A binder for this site on ZapA, a cell division protein from an unclassified Quinella, had to cover a helical surface of mixed chemistry. Leucine, methionine and tyrosine side chains offered nonpolar area to bury, but among them lay aspartates, glutamates and lysines, whose charges are costly to take out of water without a partner.

Target sequence: MAAKDDKPTGELKRVEVEIFGEVYRLRTEDPDGLAKLVHMVDSTMKQISQSTRTFAGSRIAVLAALKIAEDYMQLKRDYDELLHLLDENK

Starting minibinder, 89 residues: SEEDEREDARIVAAIDRRLVPLEAGAITDPSDQMQAASSLIRDVIDLIRAQVRRDGSVSASVRDLAERILRAARSVLDHVEELMAKVAQ

Backbone model:
Amino acid sequence: MAAKDDKPTGELKRVEVEIFGEVYRLRTEDPDGLAKLVHMVDSTMKQISQSTRTFAGSRIAVLAALKIAEDYMQLKRDYDELLHLLDENK
Amino acid sequence: SEEDEREDARIVAAIDRRLVPLEAGAITDPSDQMQAASSLIRDVIDLIRAQVRRDGSVSASVRDLAERILRAARSVLDHVEELMAKVAQ
């Protein structure tokens, strides 16, 4: 309870963002952080669109989400592997 | 052997050159940051495993390099996790 009272009562801010040519109206506690996420998604979608000449935008969005998730999961696995390897060979 | 130590030093130097831009914040795209960190981790793992097979232990210089890589990678993970947590609300 005490350490888990993490539902913020603070201000959700309304922002408009543009991702792959489309405008989305979102709410966030951290507009600057959201802008960084938007840039990451938008740049990933653009990279995929350059290599996938005929895909619809919704399919490109799904592929971008999978790519980002894959990169995150891979980094977590690699991090844990290195950490354990160093611990095993003190 | 001295040949092994010189080769290890060359590999350390090559990894170090790639690590410095990540530590300095020169890589601004979070996806590029993640890919760079993963690549550095994999390369230092290969070097650690080669030393363990060959010498039975990890040299101080390679351990220090690996710890720097862990700190840089932790920072990338923290940044991405923080960004993702704010979107989930």

All structures here were computer models, and the effects on binding were predicted by evaluating those models rather than measured.

The starting binder used its second and third helices. Its Ile41, Ile45, Ile48 and Leu70 lay along the target stretch from Asp78 to Leu86, flanked by salt bridges from Arg42 and Arg49. Near the binder's C-terminus, Leu83 and Val87 reached a second patch around target Leu37.

## Trial 1: position 86

Changing binder Lys86 to Phe left predicted binding essentially unchanged. Near the end of helix 3, the lysine had formed a salt bridge with target Asp30, whereas the phenylalanine lay against target Leu26. A nonpolar contact may have roughly compensated for the lost charge pair. The starting design remained the best design so far.

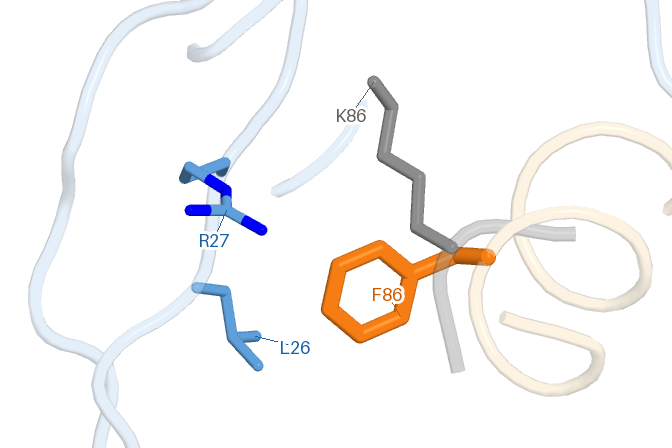
Lys86 to Phe near target Leu26 and Arg27, with the old binder overlaid on the new pose, the old side chain gray, the new one orange and target residues blue. Throughout, dashed lines are the polar contacts of just the one model drawn; the text counts only contacts that most of the models share.

## Trial 2: position 84

With binder Met84 to Phe, the modelled interface improved. The methionine, in helix 3, had only grazed target Leu37, while the ring settled against Leu37, Ile68 and Tyr72. A broad, rigid side chain probably filled this hydrophobic recess better than a slender, flexible one. Phe84 was carried forward.

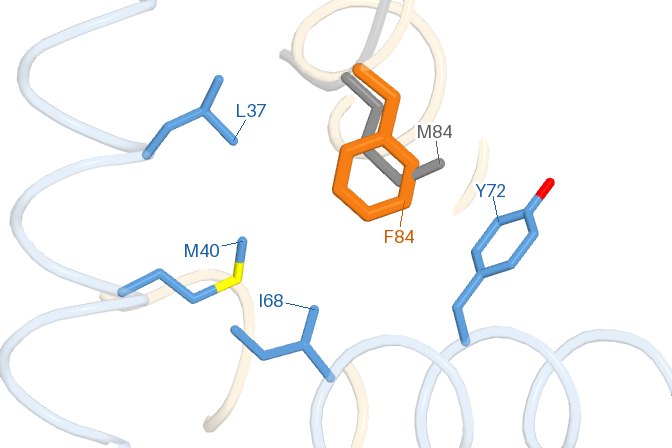
Met84 to Phe among target Leu37, Met40, Ile68 and Tyr72.

## Trial 3: position 77

The design with binder Leu77 to Gln ranked level with the best design so far. From helix 3, the leucine had touched target Tyr72, Leu75, Lys76 and Tyr79; glutamine retained only Leu75 and Tyr79. The leucine's wider nonpolar contact apparently brought little net benefit, but the substitution was not kept.

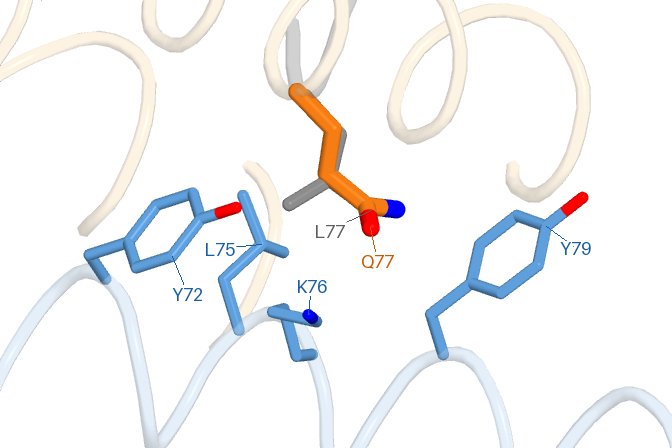
Leu77 to Gln beside target Tyr72, Leu75, Lys76 and Tyr79.

## Trial 4: position 63

Binder Arg63 to Lys made no appreciable difference to predicted binding. This helix 3 arginine had donated a hydrogen bond to the backbone of target Asn89, and lysine bonded to the backbone of Lys90 instead. Either long, flexible donor seemed able to serve the target's C-terminal end. Arg63 stayed.

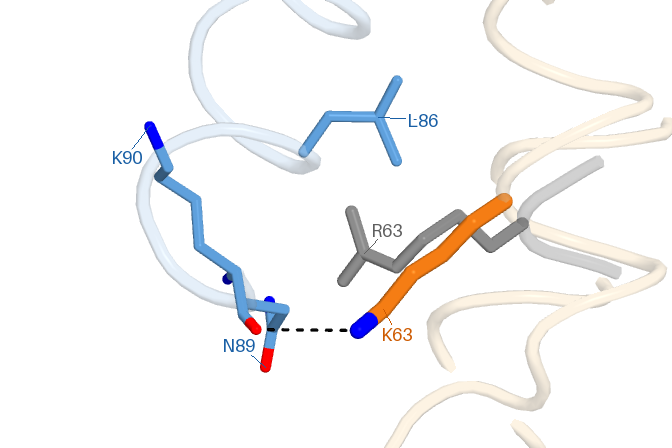
Arg63 to Lys near target Leu86, Asn89 and Lys90.

## Trial 5: position 41

After binder Ile41 to Thr, the ranking held steady. The smaller, more polar residue in helix 2 still met target Asp78 and Leu82 but no longer reached Tyr79. Elsewhere, binder Ser38 gained contact with target Leu75, and binder Val80 parted from target Tyr72. These shifts may have balanced out, and Ile41 was retained.

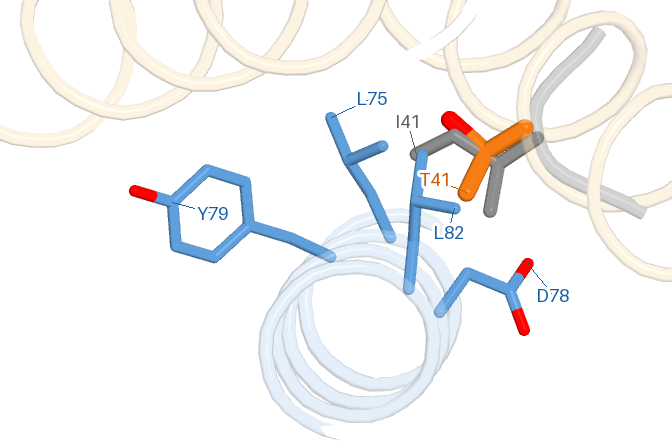
Ile41 to Thr with target Leu75, Asp78, Tyr79 and Leu82.

## Trial 6: position 42

Binder Arg42 to Leu was predicted neither to strengthen nor to weaken binding. In the best design so far, this helix 2 arginine paired with target Asp78 and Glu81. Leucine still rested against Asp78 but could form neither salt bridge. Exposed charge pairs often yield little because water competes for them, which may have applied here. Arg42 was left in place.

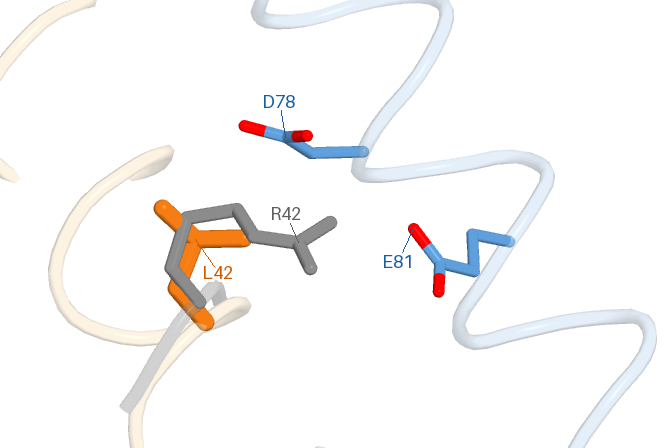
Arg42 to Leu opposite target Asp78 and Glu81.

## Trial 7: position 45

Predicted binding was about the same with binder Ile45 to Asn. The isoleucine in helix 2 had spanned target Glu81, Leu82 and Leu85, of which asparagine reached only Leu85. Binder Ile41 also lost touch with target Tyr79. The contacts did not explain why this thinner packing was tolerated, and the substitution was set aside.

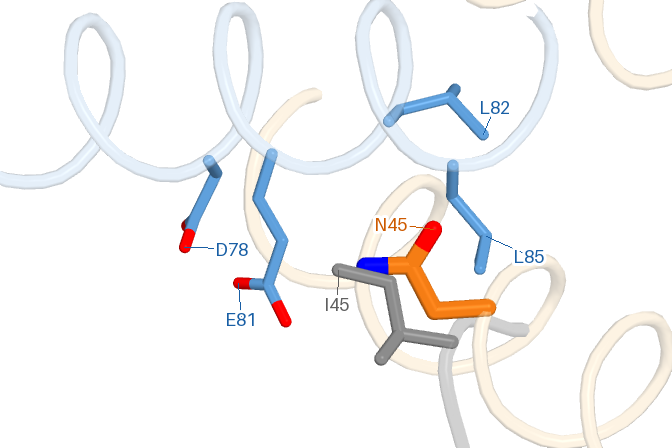
Ile45 to Asn near target Asp78, Glu81, Leu82 and Leu85.

## Trial 8: position 86

The design carrying binder Lys86 to Gly ranked higher. In the preceding model the lysine had leaned on target Asp30, by then without its salt bridge, while glycine made no consistent target contact. No new interaction accounted for the gain. Since phenylalanine had been neutral here, the benefit possibly came from removing bulk or freeing the helix end, rather than from losing the charge alone. Gly86 joined Phe84 in the best design so far.

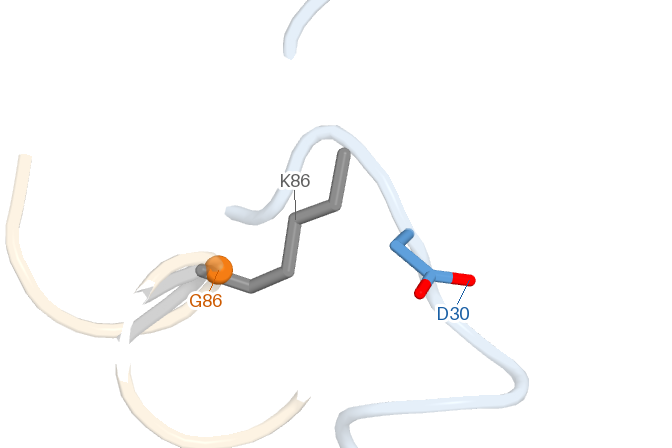
Lys86 to Gly beside target Asp30.

## Trial 9: position 45

Binder Ile45 to Met left the modelled interface about as favorable as before. Methionine covered target Glu81, Leu82 and Leu85 just as isoleucine had, although binder Arg42 lost its salt bridge to target Glu81. One nonpolar side chain appeared to stand in for the other, and Ile45 remained.

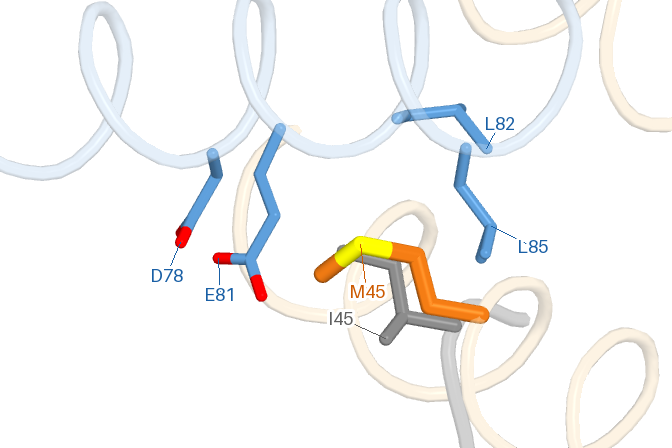
Ile45 to Met against target Asp78, Glu81, Leu82 and Leu85.

## Trial 10: position 83

With binder Leu83 to Asn, predicted binding was reduced. The helix 3 leucine had lain across target Gly33, Lys36 and Leu37, but asparagine touched only Gly33. Next door, binder Phe84 lost its contact with target Tyr72. A glycine leaves a shallow hollow on a helix, and the short polar amide probably covered it and its nonpolar rim poorly. Leu83 was kept.

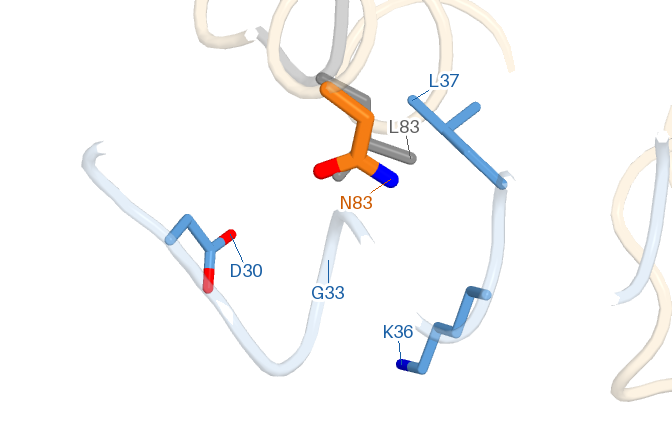
Leu83 to Asn near target Asp30, Gly33, Lys36 and Leu37.

## Trial 11: position 74

Binder Arg74 to Gln gave much the same ranking as the best design so far. Both side chains reached from helix 3 to lie against target Tyr79, and glutamine added a hydrogen bond to it. Binder Glu81 also gained a salt bridge with target Lys76. These polar interactions may have done little more than replace bonds to water. The substitution was not adopted.

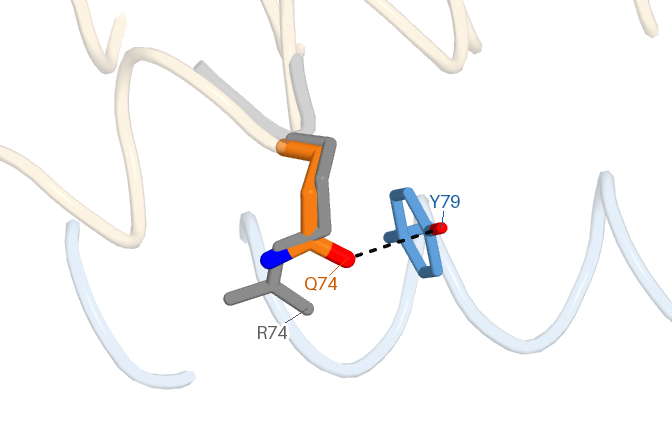
Arg74 to Gln beside target Tyr79.

## Trial 12: position 83

On changing binder Leu83 to Tyr, the modelled interface deteriorated. Tyrosine preserved the contacts with target Gly33, Lys36 and Leu37, and binder Asp29 gained a hydrogen bond to target Ser43. However, binder Arg42 lost its pairing with target Glu81, and binder Phe84 again separated from target Tyr72. Both replacements at position 83 had disturbed that aromatic contact, suggesting that leucine's size and shape helped seat its neighbor. Leu83 stayed.

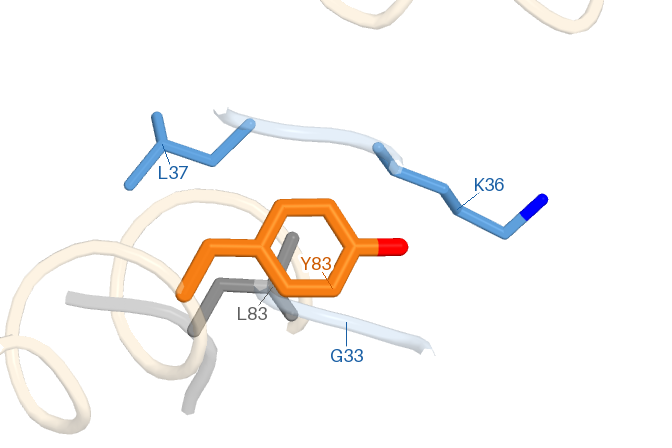
Leu83 to Tyr over target Gly33, Lys36 and Leu37.

## Trial 13: position 84

Binder Phe84 to Ile was predicted to weaken binding. Where the ring had engaged target Leu37, Ile68 and Tyr72, isoleucine found no lasting contact. Together with the original methionine, this suggested that hydrophobicity alone was insufficient and that the recess called for the reach and breadth of a ring. Phe84 was retained.

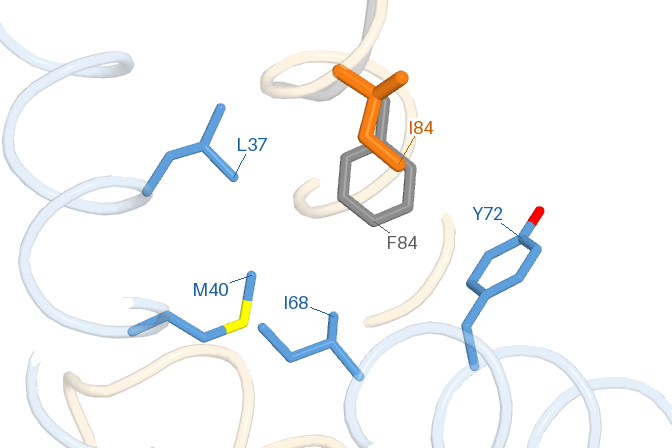
Phe84 to Ile among target Leu37, Met40, Ile68 and Tyr72.

## Trial 14: position 77

Binder Leu77 to Arg produced a design expected to be a stronger binder. Leucine had nestled against target Tyr72, Leu75, Lys76 and Tyr79, yet arginine only brushed Leu75, Lys76 and Tyr79, and binder Ala37 lost contact with target Leu75. The contacts did not explain the improvement. Because uncharged glutamine had made no difference, longer-range attraction to this acid-rich target helix was one possibility. Arg77 was carried forward with Phe84 and Gly86.

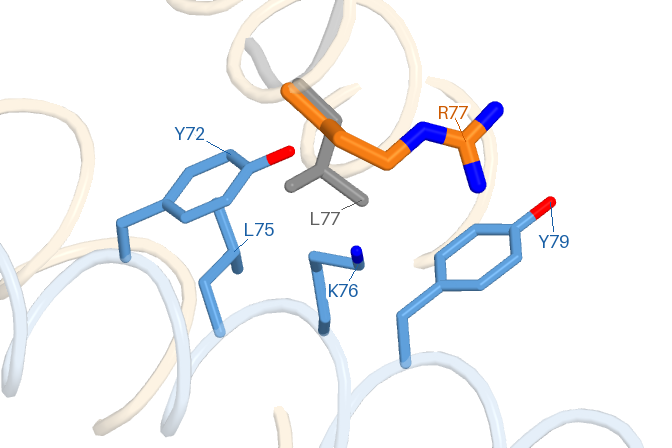
Leu77 to Arg beside target Tyr72, Leu75, Lys76 and Tyr79.

## Trial 15: position 44

Predicted binding stayed about the same after binder Val44 to Ile. Both helix 2 residues sat against target Leu82. The extra carbon found no new partner and presumably buried little more surface, so Val44 remained.

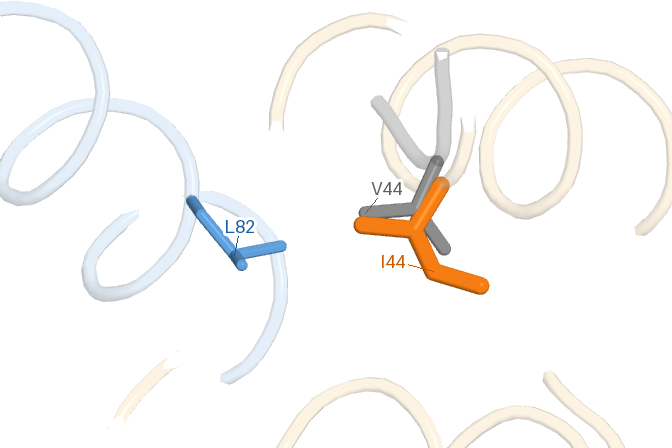
Val44 to Ile against target Leu82.

## Trial 16: position 45

Binder Ile45 to Met, now in the presence of Arg77, again ranked alongside the best design so far. Contacts with target Glu81, Leu82 and Leu85 were preserved, consistent with a tolerant position. Ile45 was kept.

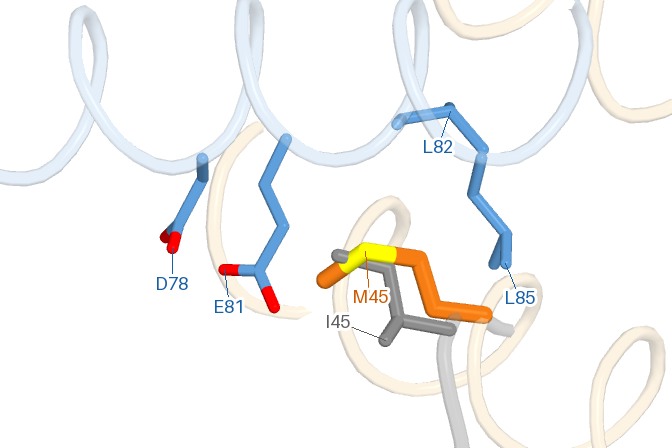
Ile45 to Met with target Asp78, Glu81, Leu82 and Leu85.

## The resulting design

The overall best design came from trial 14 and combined Leu77 to Arg, Met84 to Phe and Lys86 to Gly. It ranked far higher than the start, and its interface was predicted with confidence.

Final sequence: SEEDEREDARIVAAIDRRLVPLEAGAITDPSDQMQAASSLIRDVIDLIRAQVRRDGSVSASVRDLAERILRAARSVRDHVEELFAGVAQ

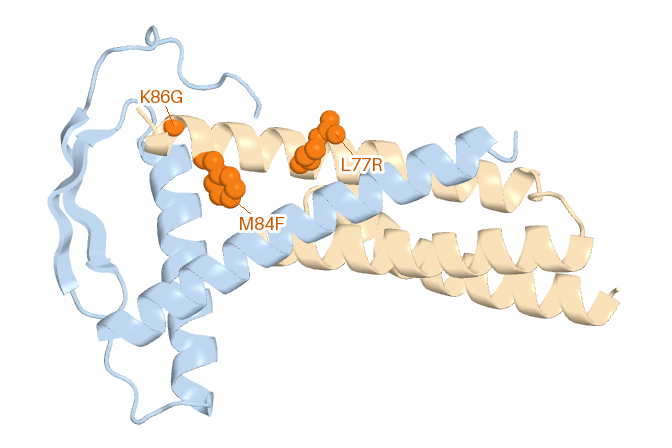
The whole final complex, with the target pale blue, the binder pale orange and side chains that differ from the start as orange spheres.

## What the predictions favored

The clearest preferences lay around target Leu37. The predictions favored an aromatic ring at binder position 84, reaching target Leu37, Ile68 and Tyr72, next to a leucine at position 83 covering target Gly33 and Leu37. The choices to avoid were methionine or isoleucine at 84 and asparagine or tyrosine at 83. Arginine at binder position 77 and glycine at 86 were also favored, although neither made firm contact.

The rest of the modelled interface rested largely on nonpolar binder residues, including Met34, Ile41, Val44, Ile45, Ile48 and Leu70, along the target helix bearing Tyr72, Leu75, Tyr79 and Leu82. Of these, positions 41, 44 and 45 tolerated the single substitutions tried, and the others went untested. Altering the polar contacts at binder positions 42, 63 and 74 made little difference, so the predictions gave more support to a close nonpolar fit near target Leu37 than to extra hydrogen bonds or salt bridges.